Tuning an antibody against a Wolbachia BRCT domain-containing protein

The target, a BRCT domain-containing protein from Wolbachia (possibly a single domain of it): MKHRLKIEPVSANVSNSIFNGKTVVFTGKLSRDRKEMQAEAESLGGIVSSSVSNKTNFVVVGEKPGSKYKKAVELGVKILSEEKWLCLLSS

The starting antibody Fv, with residues numbered sequentially along each chain: VH: QVQLVQSGAEVKKPGSSVKVSCKASGYTFTSYYMSWVRQAPGQGLEWMGRIRPSSGDTNYAQKFQGRVTITADKSTSTAYMELSSLRSEDTAVYYCARESQDKLNSYFFEYWGQGTTVTVSS VL: QSVLTQPPSASGTPGQRVTISCSGSSSNPSSIEFNWYQQLPGTAPKLLIYDDSKRPRGVPDRFSGSKSGTSASLAISGLQSEDEADYYCAADDIISDTWVFGGGIKLTVL

Computed backbone of the complex, before any changes:
């Protein structure tokens, strides 16, 4: 494998993405591979974080979400189901 | 019980600015977006923009970009909408509306302020 | 395209079922969730339907919503004189990070 991290395609994909510069947190049990979902967000210029703050733009919620979901509700962070997130990725 | 109470009616001259307030009570102010919607006499509803009070982040409809400023004061649970460079066509009722959320990702305007009439006349 | 189009008016007689339409043209139809609002003269809008078909507490089940592709419908069964009002569809356009309202439809009960 030539590269462990694909840096160059991110800049090409991000110019018109709604996710460009947006911070995303994934929480709960997801039906798709979490690392794959995180990589997709990053390829569109998104910033994946492990914690929720008032700077978080989206929280993608799977089943049985924990404290990150509660924090998102408290801070009024936009919450998306996994299904909705995947719809937003497709054109 | 959730309440949104807006400031009183205003009469303004063309070229001036107006700032309408929306005092929220009965819920955690920082947990919900606050939107502003206007309605000119005999016309439809027109979404102007919104604020996320927890972060101060705003989004504006393209029509109002450059003229509208939406702010929030967390200490008083009050949102504000300021519209500058007023014209006669800005005569309208201005509403604040709280974006409510169903559990997973359904958003809607469940609670509305009483409306503030702004009249722009020379 | 985040434009919602409604016919300007509709009418019905008491007891009838009427359907009010809303046509959208979104780049991603699956991401559009429709709201419906009723506005009586001189009042703030009132939420009737969210998430295409859900009714908030206090809205009678004779109001029903549905979606087909990028279009939405509000059906009112057992039409009553107090249903005479303006009706707006609305959508949260997550792609553009904005809301849009339809132009509204004046329902007359004859």
């Amino acid at each position: 494998m030539k590269h462990r991290l694909k840096i160059e395609p991110v800049s090409a994909n991000v110019s018109n993405s709604i996710f460009n510069g947006k911070t995303v947190v994934f929480t709960g049990k997801l039906s798709r591979d979490r690392k794959e979902m995180q990589a997709e967000a990053e390829s569109l210029g998104g910033i994946v974080s492990s914690s929720v703050s008032n700077k978080t733009n989206f929280v993608v919620v799977g089943e049985k979400p924990g404290s990150k979901y509660k924090k998102a509700v408290e801070l009024g962070v936009k919450i998306l189901s996994e299904e909705k997130w995947l719809c937003l990725l497709s054109s | 019980q959730v309440q949104l109470v807006q400031s009183g009616a205003e009469v303004k001259k063309p070229g001036s600015s107006v700032k309408v307030s929306c005092k929220a009570s009965g819920y955690t102010f920082t947990s919900y977006y606050m939107s502003w919607v206007r309605q000119a006499p005999g016309q439809g509803l027109e979404w102007m923009g919104r604020i996320r009070p927890s972060s101060g982040d705003t989004n504006y409809a393209q029509k109002f970009q450059g003229r509208v400023t939406i702010t929030a004061d967390k200490s008083t649970s009050t949102a504000y909408m300021e519209l500058s460079s007023l014209r006669s066509e800005d005569t309208a009722v201005y509403y604040c509306a709280r974006e409510s959320q169903d559990k997973l990702n359904s958003y809607f305007f469940e609670y509305w302020g009483q409306g503030t009439t702004v009249t722009v006349s020379s | 395209q985040s434009v919602l189009t409604q016919p300007p008016s509709a009418s019905g007689t008491p007891g009838q079922r009427v359907t009010i339409s809303c046509s959208g043209s979104s780049s991603n139809p699956s991401s559009i969730e429709f709201n419906w609002y009723q506005q009586l003269p001189g009042t703030a809008p009132k939420l009737l339907i969210y998430d295409d078909s859900k009714r908030p507490r206090g809205v009678p089940d004779r109001f029903s919503g549905s979606k087909s592709g990028t279009s939405a419908s509000l059906a009112i069964s057992g039409l009553q004189s107090e249903d005479e009002a303006d009706y707006y569809c609305a959508a949260d356009d997550i792609i553009s990070d904005t809301w849009v309202f339809g132009g509204g439809i004046k329902l007359t009960v004859l």

The site centers on a target strand carrying Ile79, the loop leading into it and the neighboring helices. It offers exposed backbone, hydrophobic side chains such as Val61 and Leu88, and positive charges at Lys22, Lys78 and Lys84. All structures and binding outcomes here are computed, not measured. Each variant is compared with the best design so far, called the working design.

1. Does swapping heavy-chain asparagine 105 to phenylalanine, along with light-chain serine 96 to arginine, help or harm binding? It is predicted to help greatly. Asn105 hydrogen-bonds to target Ser81 and rests against Lys84, whereas Phe105 settles among the target's hydrophobic Val61, Tyr69 and Ile79. Heavy-chain Glu99 also gains a salt bridge to target Lys78. Neither residue at light-chain 96 makes a lasting contact, but the swaps arrive together, so neither can claim the credit. Both enter the working design.

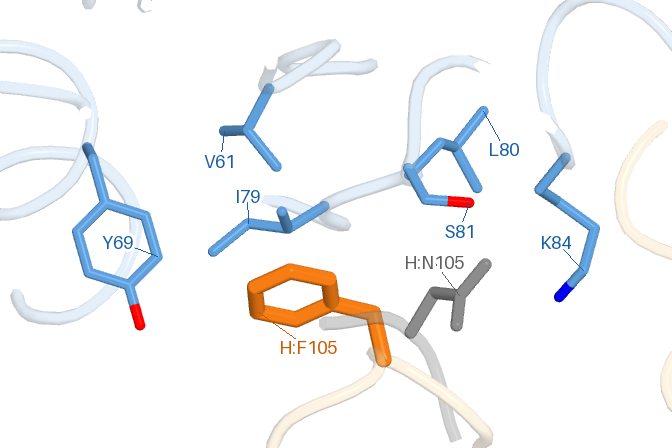
Heavy-chain asparagine 105 (gray) to phenylalanine (orange), with target residues including Val61, Tyr69, Ile79 and Ser81 in blue. Each close-up shows one of several predicted models, with close polar atoms joined by dashes; only those that persist from model to model count as bonds in the text.

2. What happens to affinity when light-chain serine 30 changes to glycine? Predicted affinity holds about steady. The serine only grazes the target around Cys87, and the glycine only grazes Leu88, so there seems little to lose. Neighboring contacts shuffle, and the working design stays as it is.

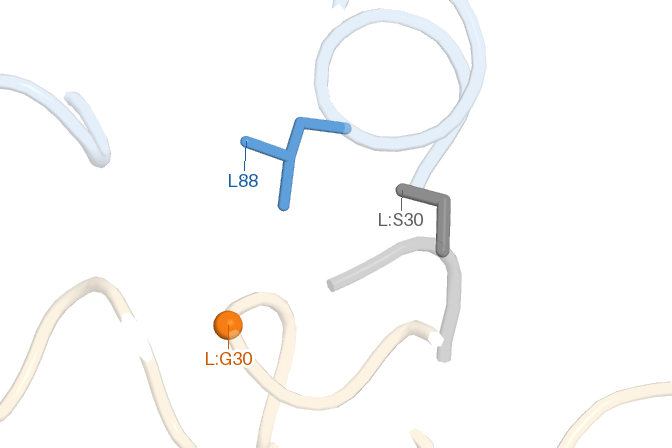
Light-chain serine 30 to glycine near target Leu88, with the old binder overlaid on the new pose.

3. How does heavy-chain tyrosine 107 to glycine compare with the working design? It probably underperforms. Tyr107 lies against target Lys78 and hydrogen-bonds to the backbone of Ile79. Glycine, with no side chain, does neither. Heavy-chain Gln101 picks up a bond to that backbone, apparently too little to compensate, and the tyrosine stays.

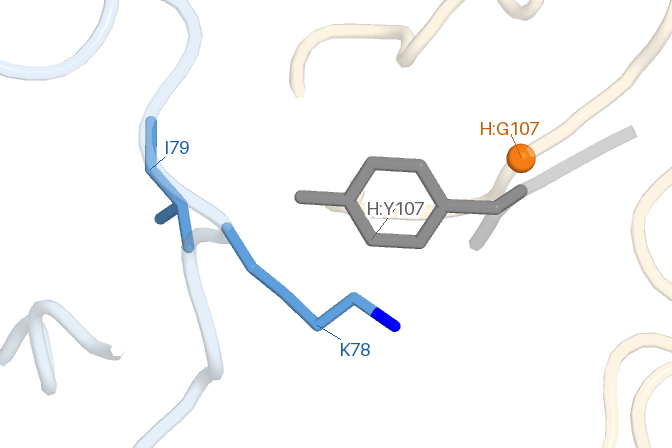
Heavy-chain tyrosine 107 to glycine, beside target Lys78 and Ile79.

4. Say we swap light-chain isoleucine 95 to phenylalanine: gain, loss or no real change? No real change is predicted. Isoleucine touches target Ile18 and Leu88, while the ring keeps Leu88 and shifts toward Cys87 and Ser91. This looks like an even trade at a spot that accepts either hydrophobic shape. The swap is not kept.

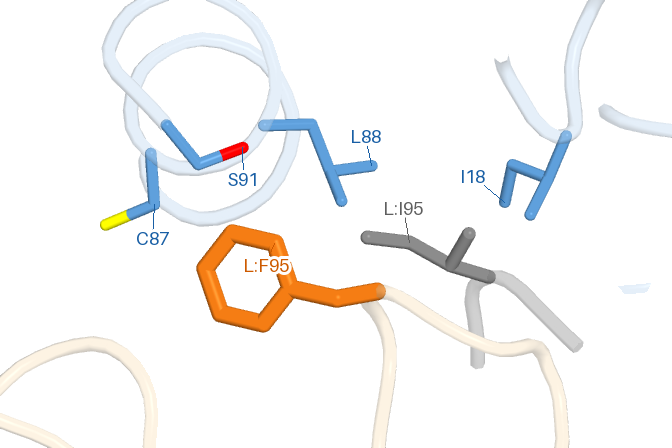
Light-chain isoleucine 95 to phenylalanine, with target Ile18, Cys87, Leu88 and Ser91.

5. Will the target be bound less tightly after heavy-chain serine 54 to glutamine? Yes, far less tightly, by prediction. Ser54 hydrogen-bonds to the backbone of target Leu75, and its own backbone bonds to target Asn54. Glutamine still leans on Leu75 but loses those bonds, probably because it is too long for such close-range pairing. Serine stays.

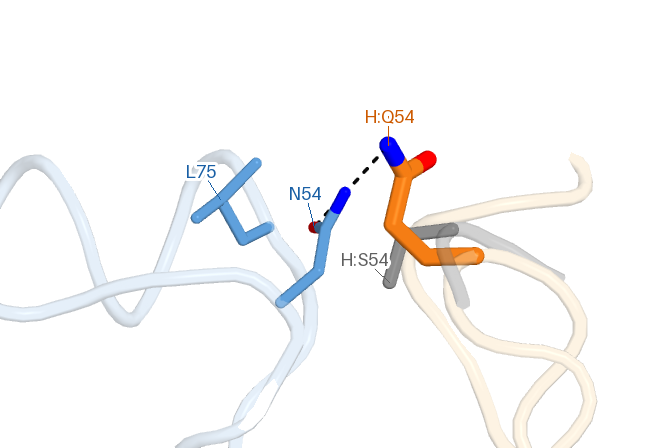
Heavy-chain serine 54 to glutamine, with target Asn54 and Leu75.

6. Do heavy-chain arginine 52 to asparagine and light-chain isoleucine 94 to glutamate help or harm? They harm predicted binding badly. Arg52 hydrogen-bonds to the target backbone at Asn54 and Leu75, while Ile94 nestles among target Phe58, Leu80, Lys84 and Leu88. The variant cannot be placed reliably on the target, so there are no new contacts to read. Shorter reach at 52, a charge in a greasy patch at 94, or both could be responsible. Neither swap is kept.

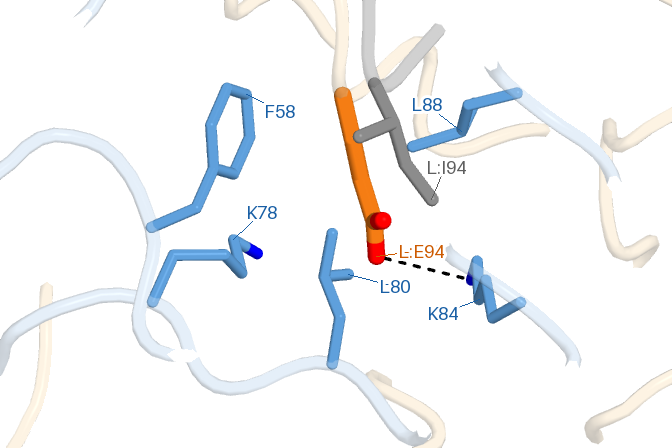
Light-chain isoleucine 94 to glutamate, with target Phe58, Leu80, Lys84 and Leu88.

7. What happens to affinity with heavy-chain serine 31 to glycine and heavy-chain phenylalanine 105 to aspartate? Computed affinity falls sharply. Gly31 gives up serine's hydrogen bonds to the backbone of target Val73 and Glu74. Asp105 leaves the ring's hydrophobic patch and bonds to target Ser81 and the Ile79 backbone. Those bonds may not repay the cost of partly burying a charge, though either swap could be at fault. Both are dropped.

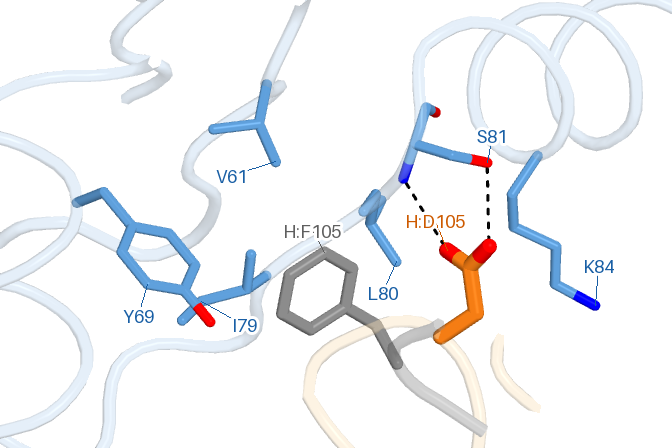
Heavy-chain phenylalanine 105 to aspartate, with target Val61, Tyr69, Ile79, Ser81 and Lys84.

8. How does heavy-chain tyrosine 107 to isoleucine measure up? It is expected to underperform the working design by a wide margin. Like glycine, isoleucine loses tyrosine's hold on target Lys78 and Ile79. Salt bridges rearrange too: heavy-chain Glu99 lets go of Lys78, and light-chain Asp97 moves there from target Lys22. Hydrophobic bulk alone seems no substitute for tyrosine, which remains.

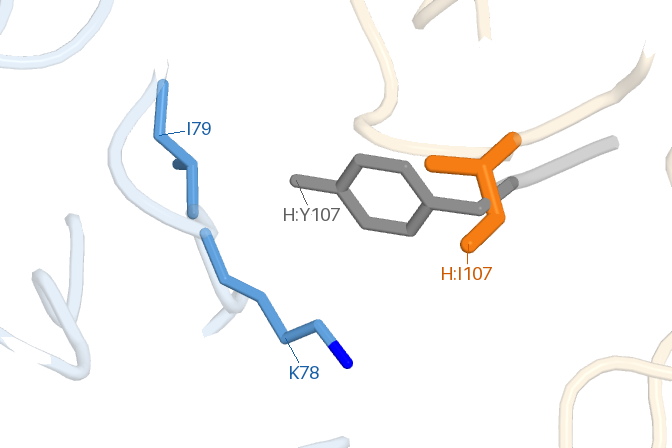
Heavy-chain tyrosine 107 to isoleucine, beside target Lys78 and Ile79.

9. Suppose we combine heavy-chain phenylalanine 105 to tryptophan with light-chain aspartate 97 to isoleucine: gain, loss or neither? A predicted loss. The larger ring keeps target Tyr69 and Ile79 and trades Val61 for Val73, while Ile97 forfeits the salt bridge to target Lys22. The missing charge pair is a plausible cause, but the ring's effect cannot be separated from it. The working design is unchanged.

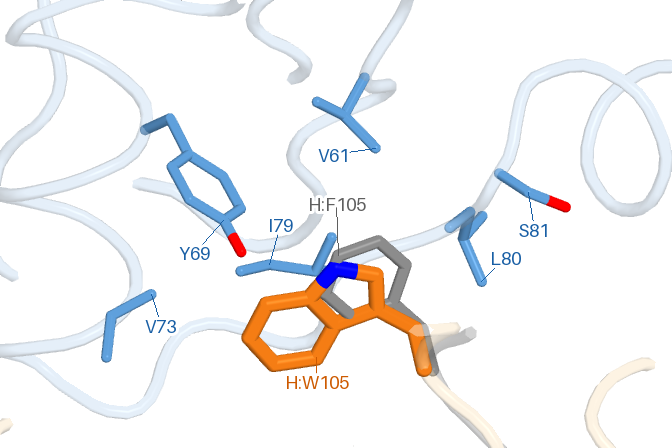
Heavy-chain phenylalanine 105 to tryptophan, with target Val61, Tyr69, Val73 and Ile79.

10. Will the target be held less tightly after heavy-chain tyrosine 33 to tryptophan? No, the prediction is tighter binding. Tyrosine merely brushes target Gly76, whereas tryptophan, with its ring NH, hydrogen-bonds to that residue's backbone. Heavy-chain Arg52 also gains contact with Gly76 and a bond to target Asn54, suggesting a snugger fit against these loops. Trp33 joins the working design.

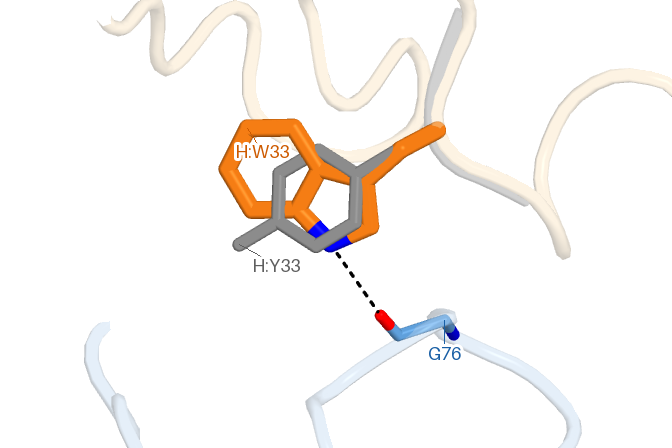
Heavy-chain tyrosine 33 to tryptophan, next to target Gly76.

11. Does heavy-chain arginine 52 to glutamate help or harm? It harms modelled binding severely. Arginine donates hydrogen bonds to target Asn54 and Leu75 and lies against Gly76; with glutamate, no dependable binding arrangement emerges. A shorter, negative side chain cannot donate to backbone carbonyls, which likely explains the loss. Arginine stays.

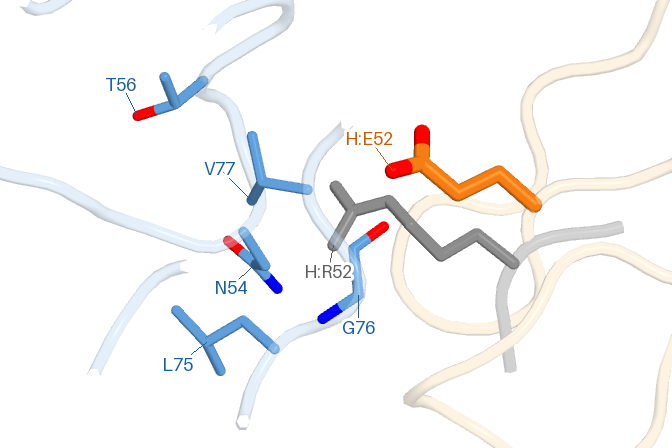
Heavy-chain arginine 52 to glutamate, with target Asn54, Thr56, Leu75 and Gly76.

12. Where does affinity go with heavy-chain serine 54 to phenylalanine and heavy-chain tyrosine 107 to tryptophan? It is predicted to fall steeply. Phe54 presses against target Asn54 and Leu75, and Trp107 against target Lys78, Ile79 and Leu80, but both positions lose their hydrogen bonds. Extra bulk seems a poor exchange for well-placed polar groups, although the blame cannot be divided. Neither swap goes forward.

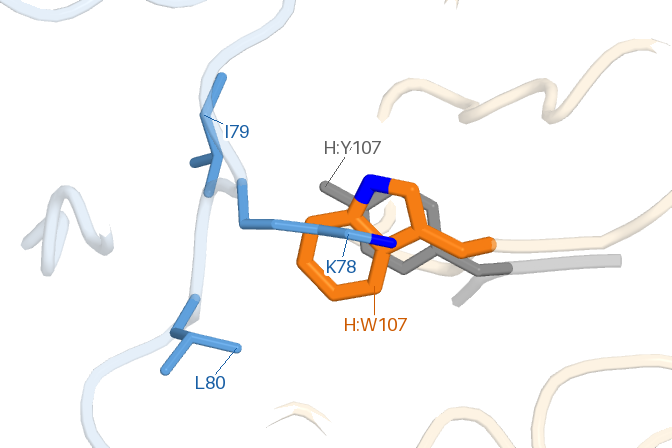
Heavy-chain tyrosine 107 to tryptophan, with target Lys78, Ile79 and Leu80.

13. How does heavy-chain phenylalanine 105 to asparagine compare with the working design? It probably outperforms it. The ring's contacts with target Tyr69 and Ile79 disappear, and the restored asparagine finds no stable partner. However, heavy-chain Leu104 now meets target Val61 and Ser81, and heavy-chain Gln101 bonds to the Ile79 backbone. The smaller residue may let its neighbors seat better. Asn105 is kept, and it casts doubt on the tempting idea that the ring drove the first variant's gain.

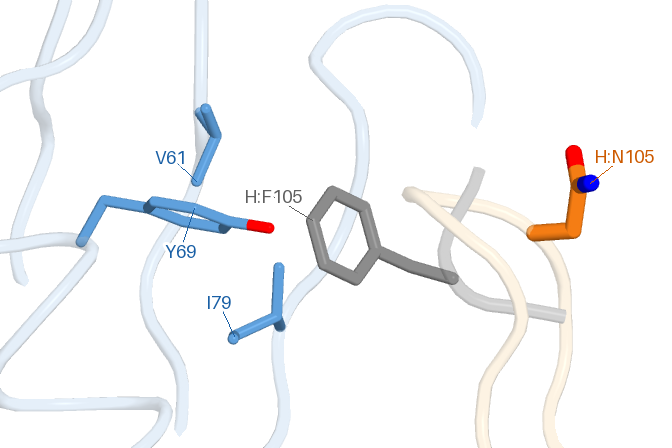
Heavy-chain phenylalanine 105 to asparagine, with target Val61, Tyr69 and Ile79.

14. Say we introduce heavy-chain arginine 52 to leucine and heavy-chain serine 55 to aspartate: gain, loss or no real change? A large predicted loss. Both original residues touch target Asn54, and the variant has no trustworthy placement. Leucine cannot supply arginine's hydrogen bonds, which fits the other losses at 52, though Asp55 may contribute. Both swaps are discarded.

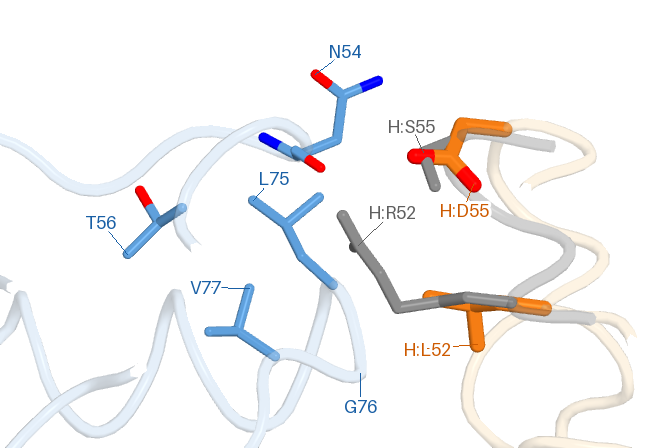
Heavy-chain arginine 52 to leucine and serine 55 to aspartate, with target Asn54, Thr56, Leu75 and Gly76.

15. Will binding loosen after light-chain asparagine 28 to histidine? No, it is expected to stay about as tight. Asn28 hydrogen-bonds to the backbone of target Cys87 and Ser90, while histidine makes no persistent contact. The contacts do not explain why this costs so little. The working design keeps asparagine.

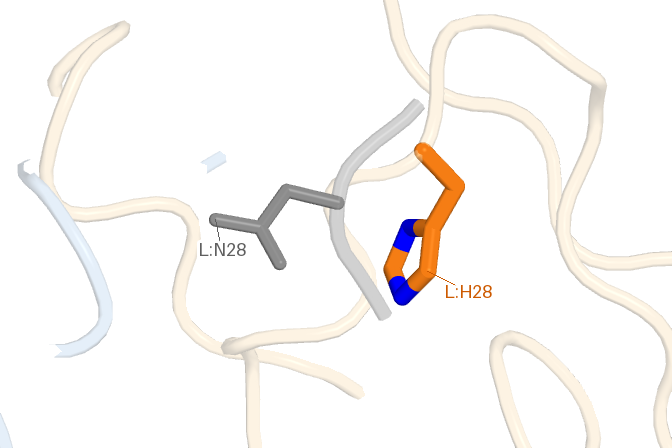
Light-chain asparagine 28 to histidine, with the old binder overlaid on the new pose and no target residue near enough to draw.

16. Does light-chain serine 30 to proline help or harm? It harms predicted binding. Serine only skims target Cys87, and proline gains contact with target Ser91, but light-chain Asn28 loses its bond to Cys87 and its contact with Ser91. Since glycine is tolerated here and Asn28 is replaceable, proline's rigid backbone is a likelier cause than those lost contacts alone. Serine stays.

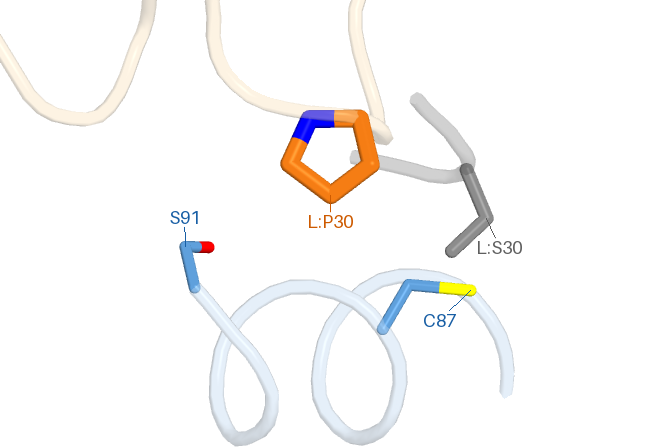
Light-chain serine 30 to proline, with target Cys87 and Ser91.

The best design overall is variant 13: VH: QVQLVQSGAEVKKPGSSVKVSCKASGYTFTSYWMSWVRQAPGQGLEWMGRIRPSSGDTNYAQKFQGRVTITADKSTSTAYMELSSLRSEDTAVYYCARESQDKLNSYFFEYWGQGTTVTVSS VL: QSVLTQPPSASGTPGQRVTISCSGSSSNPSSIEFNWYQQLPGTAPKLLIYDDSKRPRGVPDRFSGSKSGTSASLAISGLQSEDEADYYCAADDIIRDTWVFGGGIKLTVL

It differs from the start by heavy-chain tyrosine 33 to tryptophan and light-chain serine 96 to arginine, with heavy-chain 105 back at asparagine. It is predicted to bind far better than the start, through a confidently modelled interface. Arg96 is never tested alone, and no direct contact explains any benefit it brings.

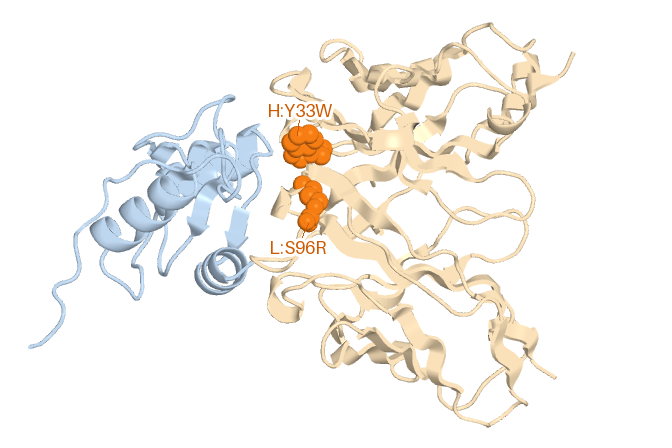
The final complex, with the target in pale blue, the binder in pale orange and side chains that differ from the start as orange spheres.

So what does this target want? The predictions chiefly favor side chains that hydrogen-bond to its exposed backbone. On the heavy chain, that means a long donor at Arg52, a small hydroxyl at Ser54, a ring NH at Trp33, and Tyr107, which both lies along target Lys78 and bonds to Ile79. With less direct evidence, they favor hydrophobic light-chain residues at 94 and 95 near target Leu88, and acids facing the target's lysines: heavy-chain Glu99 and light-chain Asp92 at Lys78, light-chain Glu33 at Lys84, and light-chain Asp97 at Lys22.

The predictions disfavor replacing heavy-chain Arg52 or Tyr107, enlarging heavy-chain Ser54, or putting proline at light-chain 30. They also give no reason to fill every hydrophobic patch: with Trp33 in place, a modest asparagine at heavy-chain 105 is preferred to a phenylalanine that touches more of the target.